Fitting a nanobody to a bacterial reverse transcriptase

The target was an RNA-directed DNA polymerase from Bacteroidota, a type of enzyme that copies RNA into DNA. The sequence used may represent just one domain of it.

Target sequence: MIAIVVAARNLSDACKKVVRNKGSAGIDGMATRELKTFIDAHRSKVVHQLISKNYRSQAIKGVEIPKSNGKTRLLGVPTVVDRWFQQAVSQQLVIHFELDFESESYGFRPRKNLQLAVLKSQGYINDGYQDLIERDLKSFFDEVQHYKLLQLIYNKVKCRTTLWLIRKWLRAPIVKNGRFCKRRKGLPQGSPLSPLLSNIMLDQLDKHLKSRGFRFIRYADDFSIYAKSKAAARAIGNEVYLFLKDKLDLPINPSKEWYPQTFYIQGVGL

Starting nanobody: DVQLVESGGGLVQPGGSLRLSCAASESIAGIMYMAWYRQGPGEQRELVAVITSSGYTSYADSVKGRFTISRDNAKNMVYLLMSNLRPEDTAVYYCNRNDRDPWGQGTQVTVSS

A model of the two together, with the target as the first chain:
Amino acid sequence: MIAIVVAARNLSDACKKVVRNKGSAGIDGMATRELKTFIDAHRSKVVHQLISKNYRSQAIKGVEIPKSNGKTRLLGVPTVVDRWFQQAVSQQLVIHFELDFESESYGFRPRKNLQLAVLKSQGYINDGYQDLIERDLKSFFDEVQHYKLLQLIYNKVKCRTTLWLIRKWLRAPIVKNGRFCKRRKGLPQGSPLSPLLSNIMLDQLDKHLKSRGFRFIRYADDFSIYAKSKAAARAIGNEVYLFLKDKLDLPINPSKEWYPQTFYIQGVGL
Amino acid sequence: DVQLVESGGGLVQPGGSLRLSCAASESIAGIMYMAWYRQGPGEQRELVAVITSSGYTSYADSVKGRFTISRDNAKNMVYLLMSNLRPEDTAVYYCNRNDRDPWGQGTQVTVSS
């Protein structure tokens, strides 16, 4: 895999995508517009470092973005060079996973979008599946276990150099307020590789739901499950809670899984 | 049932801006999909924008880069910020959660000089 990741065409396509996205600079202050000049000067050296496992990823720049409610969100912004190689890896890694992903997953995938997810949802409701469980996994990106994710990748891709790179990016420290903070879990929100890695991890949920014959939709860390009765919805909710908690090691707030039942299940009676 | 009430429409010049509001009678925090639809004269209702509970968004191609959907779960509000408005954006705008609720009166947006 690593040879095709560093191939000139793949690296050129990755550069174009990083520049087109116009993200902010990482810890080294390099702007996206400077990437092409860097490549012209240093490509052979950094590719050699990458192949020989001498490439050194840099710390992730932590950026707090204010929200309208007075709260903040922490973005993790890798350096432009790290983003370039992450994009190159993502372009080749997705080939190994995309055909295996469940059709009910609509986030971060080619030719899938949220409008199609809404239409599918309406289809389930029209088919009589009107008792819903709707969950957002708010802490998912902060709580992903790196060893579980690396095992899932290794099961499909037997390239140890590629896994070594992914491990380096997963474990890169974050710099916030001038301080280096270790990261033992989670995916940085702002990294080009994180969307694909999130789908790799949550595909385990999709396969579980599919094996059970449940009707569901997932958009990244948001999912909904459609049942024909309140009793079925409650049973599925409990099963999914345990799966997320026990199999994926995700901290789950049990109260969130009952919100949709209040709106869609008329629960009066015996 | 969640009642949804649209407001903020009006007459605006081409290139102008409006912010539509959708007030919910109950908490929207547990509702996965909130959406804006529109229906022009003699046209079918079309999905314009959608937002998930986590804040993922998607837009019809005709409004990308001009319209922004947002939600404030604490205030039980959904918004549609419309900028660089065109005559083709003239329609009644509706807020709904995946066609689950009865359609309301909507709010009229008219773009003309």
């Amino acid at each position: 895999m690593i040879a095709i990741v560093v191939a000139a065409r793949n690296l050129s396509d990755a550069c174009k995508k990083v520049v087109r996205n116009k993200g902010s600079a990482g810890i080294d202050g390099m702007a996206t517009r400077e990437l092409k000049t860097f490549i012209d000067a240093h490509r052979s050296k950094v590719v050699h470092q990458l192949i020989s496992k001498n490439y050194r990823s840099q710390a992730i720049k932590g950026v707090e973005i204010p929200k309208s409610n007075g709260k903040t969100r922490l973005l993790g912004v890798p350096t432009v060079v790290d983003r370039w190689f992450q994009q190159a890896v993502s372009q080749q890694l997705v080939i190994h996973f995309e055909l295996d992903f469940e059709s009910e997953s609509y986030g971060f995938r080619p030719r899938k979008n949220l409008q199609l997810a809404v239409l599918k949802s309406q289809g389930y409701i029209n088919d009589g599946y009107q008792d819903l469980i709707e969950r957002d996994l708010k802490s998912f990106f902060d709580e992903v276990q790196h060893y579980k994710l690396l095992q899932l990748i290794y099961n499909k891709v037997k390239c140890r150099t590629t896994l070594w790179l992914i491990r380096k990016w997963l474990r890169a420290p974050i710099v916030k307020n001038g301080r280096f903070c270790k990261r033992r879990k989670g995916l940085p929100q702002g990294s080009p590789l994180s969307p694909l890695l999130s789908n790799i991890m949550l595909d385990q949920l999709d396969k579980h739901l599919k094996s059970r014959g449940f009707r569901f939709i997932r958009y990244a860390d948001d999912f909904s499950i459609y049942a024909k009765s309140k009793a079925a919805a409650r049973a599925i909710g409990n099963e999914v809670y345990l799966f997320l908690k026990d199999k994926l090691d995700l901290p789950i707030n049990p109260s969130k899984e009952w919100y949709p039942q209040t709106f869609y299940i008329q629960g009066v009676g015996l | 049932d969640v009642q949804l009430v649209e407001s903020g429409g009006g007459l605006v010049q081409p290139g102008g801006s409006l912010r539509l509001s959708c007030a919910a009678s109950e908490s929207i925090a547990g509702i996965m999909y909130m959406a804006w639809y529109r229906q022009g004269p003699g046209e079918q209702r079309e999905l314009v924008a959608v937002i998930t509970s986590s804040g993922y968004t998607s837009y019809a191609d005709s409004v990308k880069g001009r319209f922004t959907i947002s939600r404030d779960n604490a205030k039980n509000m959904v918004y549609l910020l419309m900028s660089n408005l065109r005559p083709e954006d003239t329609a009644v705008y509706y807020c709904n959660r995946n066609d689950r609720d009865p359609w309301g009166q909507g709010t009229q947006v008219t773009v003309s000089s």

The site combined a helix running from Leu114 to Asn126, a strand bearing Glu134 and Asp136, and an acidic turn around Asp221 and Asp222. Numbering is sequential along each chain and follows no antibody scheme. Every verdict on binding came from a computed assessment of a predicted structure, and nothing was measured. At each step, a script made one or two substitutions in the parent sequence, meaning the best design up to that point.

The first step changed Tyr33 to Phe in the nanobody's first binding loop, CDR1, where the tyrosine rested against target Val118. The variant came out ahead in the prediction and became the parent sequence. Phenylalanine reached Leu114 and Ala117 as well as Val118, and the neighbouring binder residue, Met32, gained contacts with target Arg218, Phe223 and Ser224. Removing the hydroxyl probably let the ring settle against this nonpolar face of the helix.

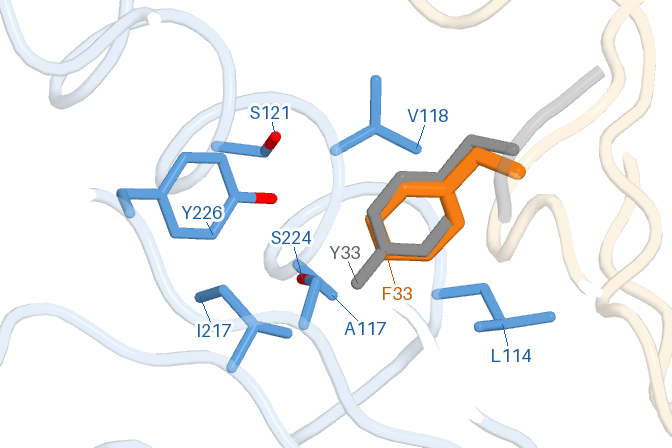
Tyr33 to Phe, with the old side chain in gray, the new one in orange, and target residues including Leu114, Ala117 and Val118 in blue. These views use one predicted model apiece and draw its polar contacts as dashes; some don't hold up in repeat predictions, and the text doesn't count them.

Step two changed Phe33 to Glu, replacing the ring that lay across target Leu114, Ala117 and Val118. Predicted affinity was far lower, and phenylalanine stayed. The nanobody could no longer be placed on the target with confidence. A likely cause was the cost of burying a charged carboxylate among hydrocarbon side chains.

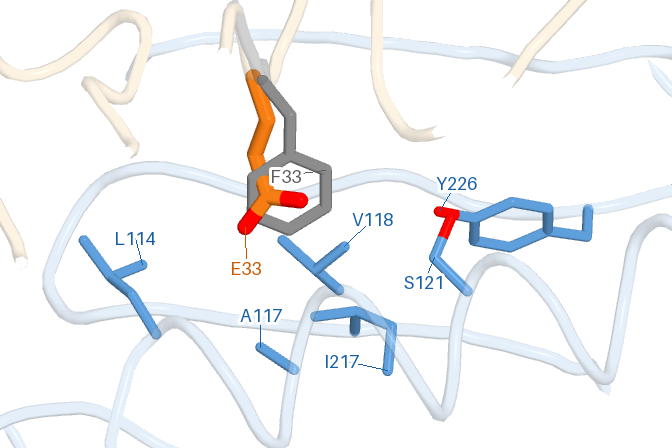
Phe33 to Glu, overlaid on the parent's pose beside target Leu114, Ala117 and Val118.

Step three changed Val50 to Asp in the second loop, CDR2, where the valine touched target Leu114 and Val118. This was a far poorer predicted binder and was discarded. No reliable binding arrangement emerged, which suggests that the same oily patch disfavored a charge from this direction too.

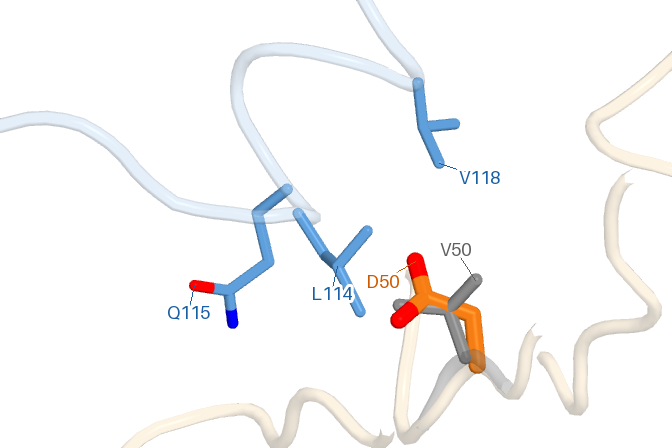
Val50 to Asp, overlaid on the parent's pose near target Leu114, Gln115 and Val118.

Step four changed Pro102 to Arg in the third loop, CDR3. The proline sat against target Tyr264 and Gln266. Predicted affinity was about the same, so the parent sequence was retained. Arginine found no consistent partner, and binder Arg100 lost a salt bridge to target Glu134, implying that these contacts contributed little.

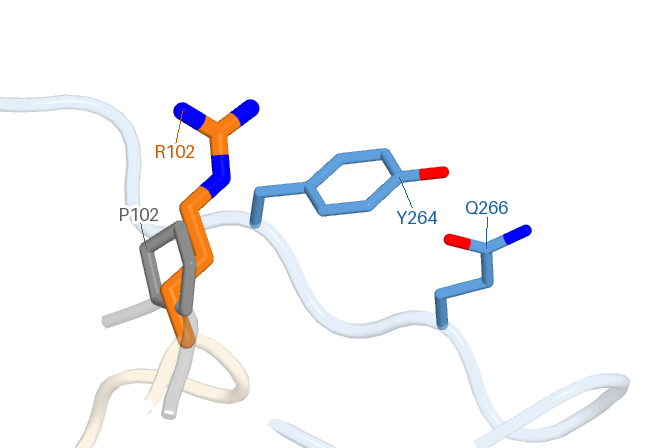
Pro102 to Arg, with target Tyr264 and Gln266.

Step five paired Met32 to Tyr with Asp99 to Asn. The methionine nestled among target Glu134, Arg218, Tyr219, Asp222, Phe223 and Ser224, while the aspartate, in CDR3, only grazed Gln122, Tyr264 and Leu270. The pair was predicted to be severely damaging and was dropped. Tyrosine kept the backbone hydrogen bond to Glu134 and added a bond to the backbone of Asp222, but lost Arg218 and Tyr219. Asparagine hydrogen-bonded to Gln122. A rigid ring may have fitted less well than flexible methionine, though neither substitution was tested alone.

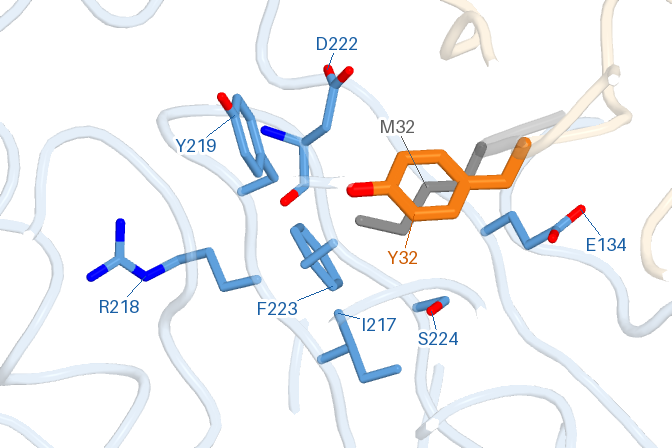
Met32 to Tyr, among target Glu134, Arg218, Tyr219, Asp222, Phe223 and Ser224.

Step six changed Asp99 to Pro, again replacing the aspartate that brushed target Gln122. The variant was predicted to bind better and became the parent sequence. Proline rested on Gln122, and binder Arg100 gained contact with that residue and a hydrogen bond to target Asn126, although a few contacts elsewhere disappeared. Because proline restricts the backbone, it may have held CDR3 in a shape suited to the helix.

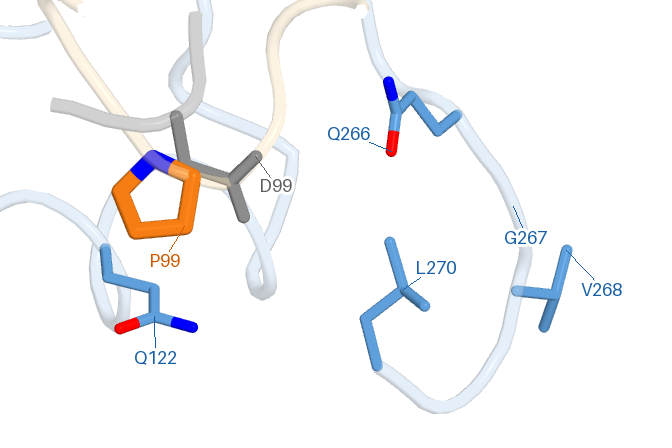
Asp99 to Pro, with target Gln122, Gln266 and Leu270.

Step seven changed Phe33 to Ser. By then the ring covered target Leu114, Ala117, Val118 and Ser121. The variant came out far behind in the prediction and was set aside. Serine only skimmed Val118, and binder Met32 lost target Ser224. Since serine is uncharged, this position appeared to need nonpolar bulk as well as neutrality.

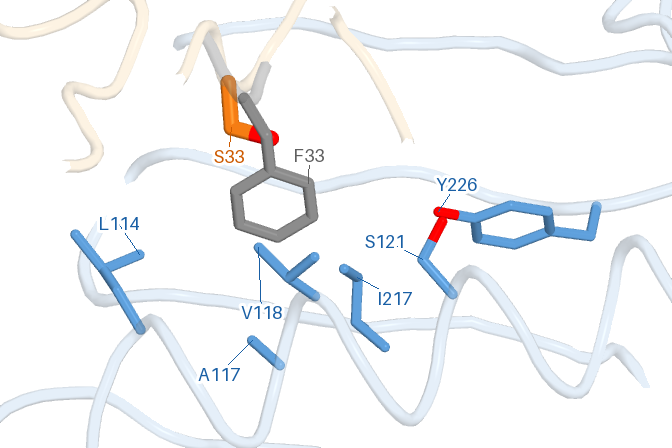
Phe33 to Ser, facing target Leu114, Ala117, Val118 and Ser121.

Step eight changed Ser53 to Gly, removing a CDR2 side chain that touched target Asp136. The substitution was predicted to be tolerated, with no clear gain, and serine remained. Glycine made only faint contact with Asp136 and Asp222, while binder Thr52 gained packing against Asp222. The serine side chain seemed dispensable.

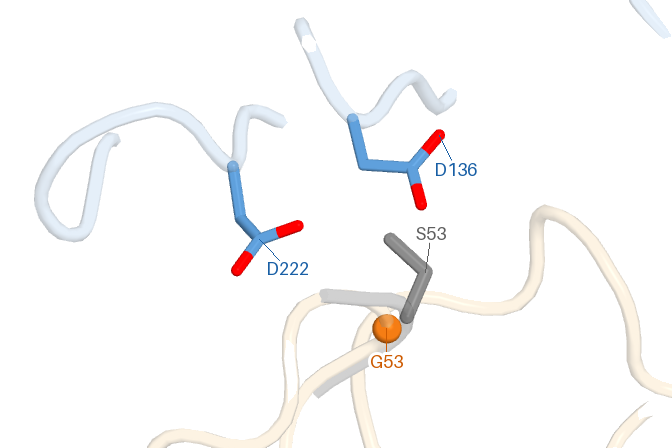
Ser53 to Gly, beside target Asp136 and Asp222.

Step nine combined Phe33 to Asn with Thr52 to Leu. The phenylalanine covered the helix face, and the threonine touched target Leu114 and hydrogen-bonded to Asp222. Predicted affinity fell steeply, and neither was kept. The modelled complex was too uncertain to read contacts from. Losing the ring fitted the earlier results at position 33, but leucine also lacks threonine's hydroxyl, so either or both could have been responsible.

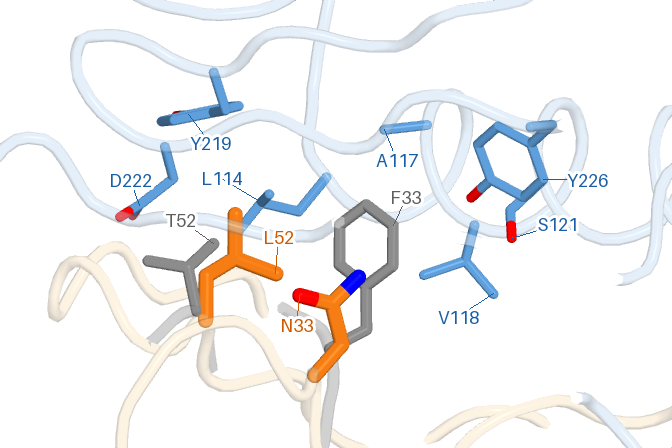
Phe33 to Asn and Thr52 to Leu, overlaid on the parent's pose with target Leu114, Val118 and Asp222.

Step ten changed Arg100 to Leu and Asp101 to Gly in CDR3. The arginine lay along target Gln122, Ile125 and Asn126, with a hydrogen bond to Asn126 and a backbone bond to Gln266. The aspartate bonded to the backbone of target Tyr264. The variant came out level in the prediction, leaving the parent sequence unchanged. Leucine touched the same helix residues without the hydrogen bonds, and glycine hardly reached target Ile265. Those bonds may have mattered little, or new packing elsewhere, including binder Pro99 against target Val118, may have compensated.

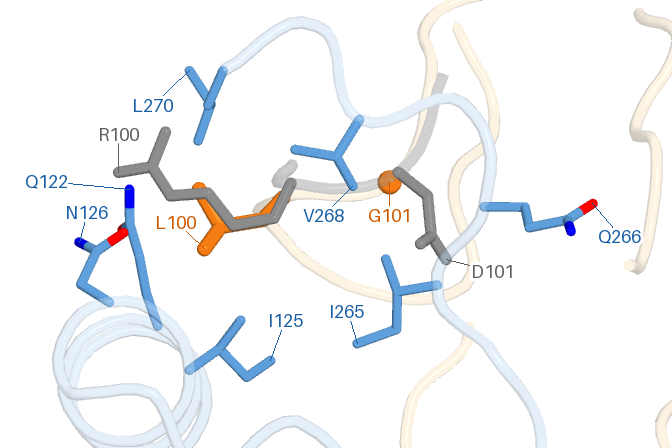
Arg100 to Leu and Asp101 to Gly, with target Gln122, Ile125, Asn126 and Ile265.

Step eleven changed Gly30 to Arg in CDR1 and Asn98 to Leu in CDR3. The glycine had marginal contact with target Glu134 and Gln261, while the asparagine hydrogen-bonded to Ser121 and touched Ile125 and Phe263. Predicted binding was essentially unchanged, and the pair was not adopted. Arginine bonded to the backbone of target Glu257 and Tyr259 but approached the similarly charged Arg135. Leucine touched Gln122, and binder Arg100 lost target Asn126. Gains and losses may have cancelled.

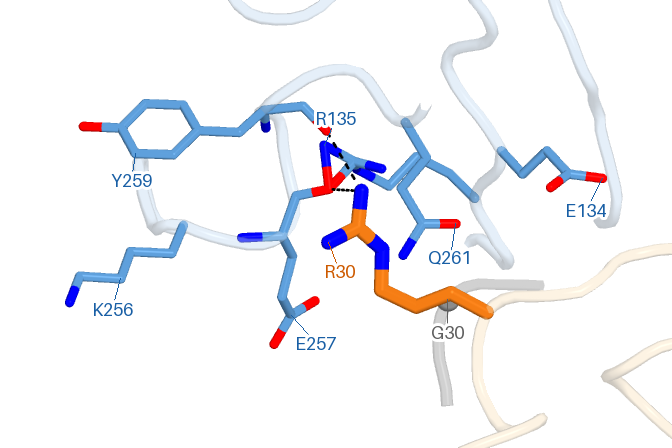
Gly30 to Arg, near target Arg135, Glu257, Tyr259 and Gln261.

Step twelve changed Ser54 to Gly and Tyr59 to Phe, both in CDR2. The serine bonded to target Arg73 and Asp222 through its backbone and to Asp222 through its hydroxyl, while the tyrosine's backbone bonded to Gln115. The variant was predicted to bind worse and was rejected. Phenylalanine preserved the Gln115 bond, but glycine kept only the backbone bond to Asp222. That pointed to the missing serine, although the pairing left this unproven.

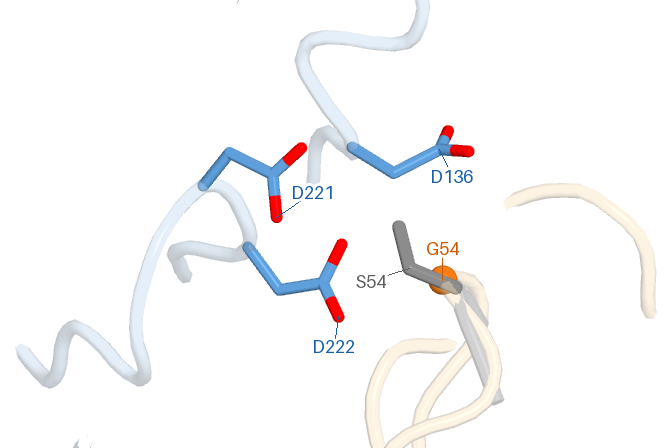
Ser54 to Gly, with target Asp136, Asp221 and Asp222.

Step thirteen changed Ser53 to Asp, where the serine met target Asp136. Predicted affinity was lower, so serine stayed. The aspartate gained a backbone hydrogen bond to target Asn69, but its negative charge sat close to Asp136 and Asp222. Since glycine had been tolerated here, repulsion was a likelier cause than loss of the hydroxyl.

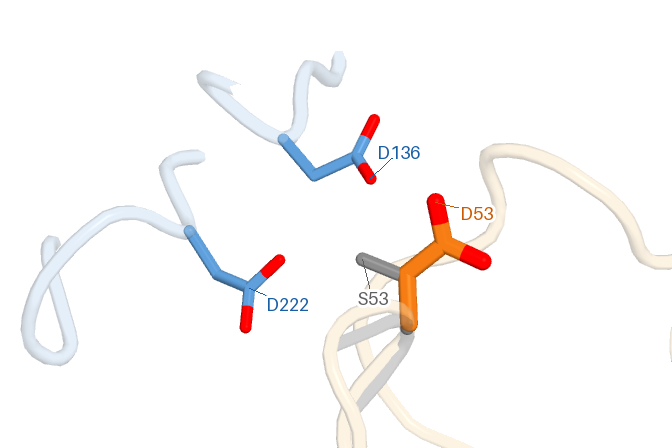
Ser53 to Asp, next to target Asp136 and Asp222.

Step fourteen changed Ser58 to Ile. This CDR2 serine touched target Leu114 and hydrogen-bonded to Gln115 at the start of the helix. The result was a much poorer predicted binder, and it went no further. Isoleucine touched Asn113 and Leu114, but the bond to Gln115 vanished, as did the one from binder Tyr59. A branched hydrocarbon probably disrupted this small polar network.

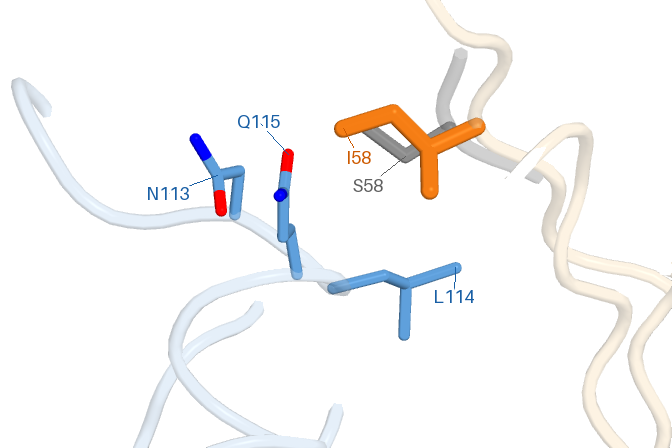
Ser58 to Ile, with target Asn113, Leu114 and Gln115.

Step fifteen combined Ile31 to Val with Ser58 to Asp. The isoleucine, in CDR1, scarcely met target Glu134, while the serine contacted Leu114 and Gln115. The pair was predicted to be advantageous, and both entered the parent sequence. Valine remained peripheral. Aspartate kept the Gln115 hydrogen bond and added one to the backbone of Leu114, and binder Ser53 and Arg71 gained backbone bonds to target Asn69 and Ser68, respectively. The first turn of a helix exposes backbone NH groups that suit a carboxylate, making aspartate the more plausible contributor, but its effect was not isolated.

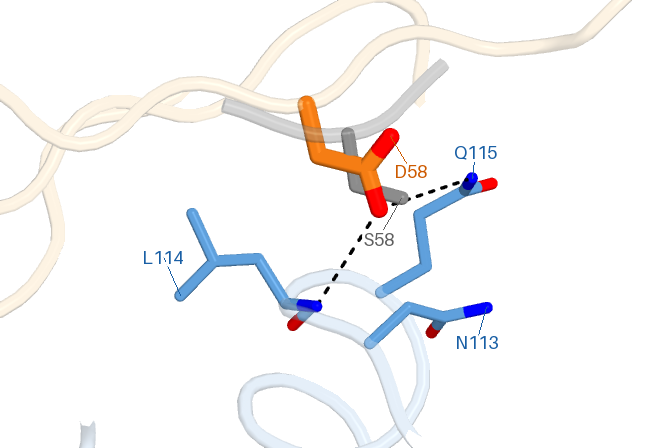
Ser58 to Asp, with target Asn113, Leu114 and Gln115.

Step sixteen changed Ser54 to Trp, replacing the serine that held target Asp222 through both backbone and side chain. The variant was predicted to bind far worse and was discarded. It had no dependable placement on the target. The large indole probably lacked room at the turn and could not reproduce the hydroxyl's bond.

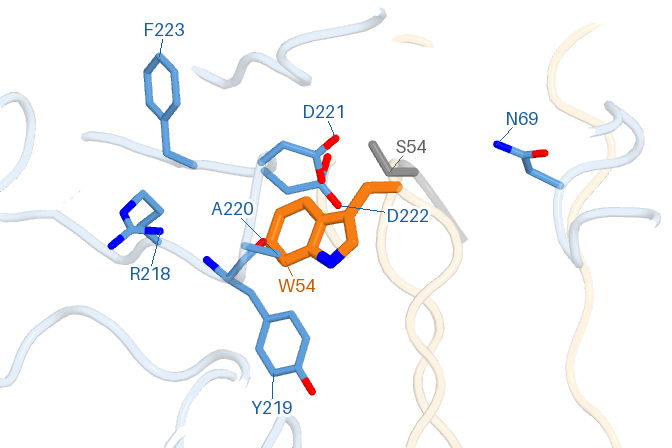
Ser54 to Trp, overlaid on the parent's pose near target Asn69, Tyr219, Asp221 and Asp222.

The best design was the one from step fifteen, a far better predicted binder than the starting nanobody, with a confidently modelled interface. It carried Ile31 to Val, Tyr33 to Phe, Ser58 to Asp and Asp99 to Pro.

Final nanobody: DVQLVESGGGLVQPGGSLRLSCAASESIAGVMFMAWYRQGPGEQRELVAVITSSGYTDYADSVKGRFTISRDNAKNMVYLLMSNLRPEDTAVYYCNRNPRDPWGQGTQVTVSS

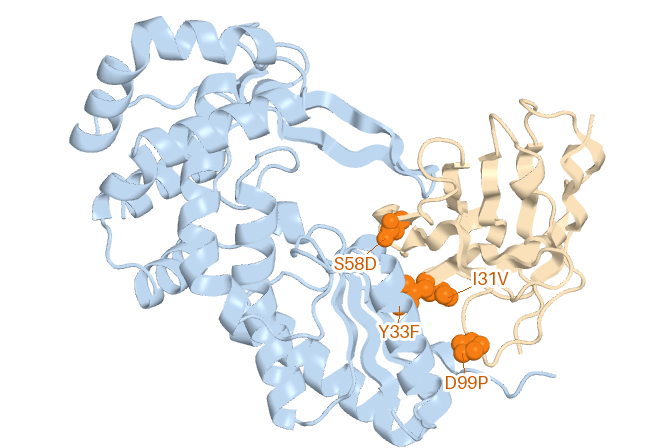
The final complex, with the target in pale blue, the nanobody in pale orange, and side chains that differ from the start as orange spheres.

Against this target, the predictions favored nonpolar cover for the helix face at Leu114, Ala117 and Val118, supplied by binder Phe33 and Val50. They favored small hydrogen-bonding side chains nearby, with binder Asp58 at the start of the helix and Thr52 and Ser54 against target Asp222. Flexible Met32 appeared to suit the strands, though its evidence, like that for Thr52 and Asp58, came from paired substitutions. Binder Tyr56 also lay across the acidic turn but was never varied. In CDR3, proline was preferred to aspartate at position 99, while the neighbouring positions tolerated change. The predictions argued against polar or charged replacements at 33, an acid at 50 or 53, great bulk at 54, and a branched nonpolar side chain at 58.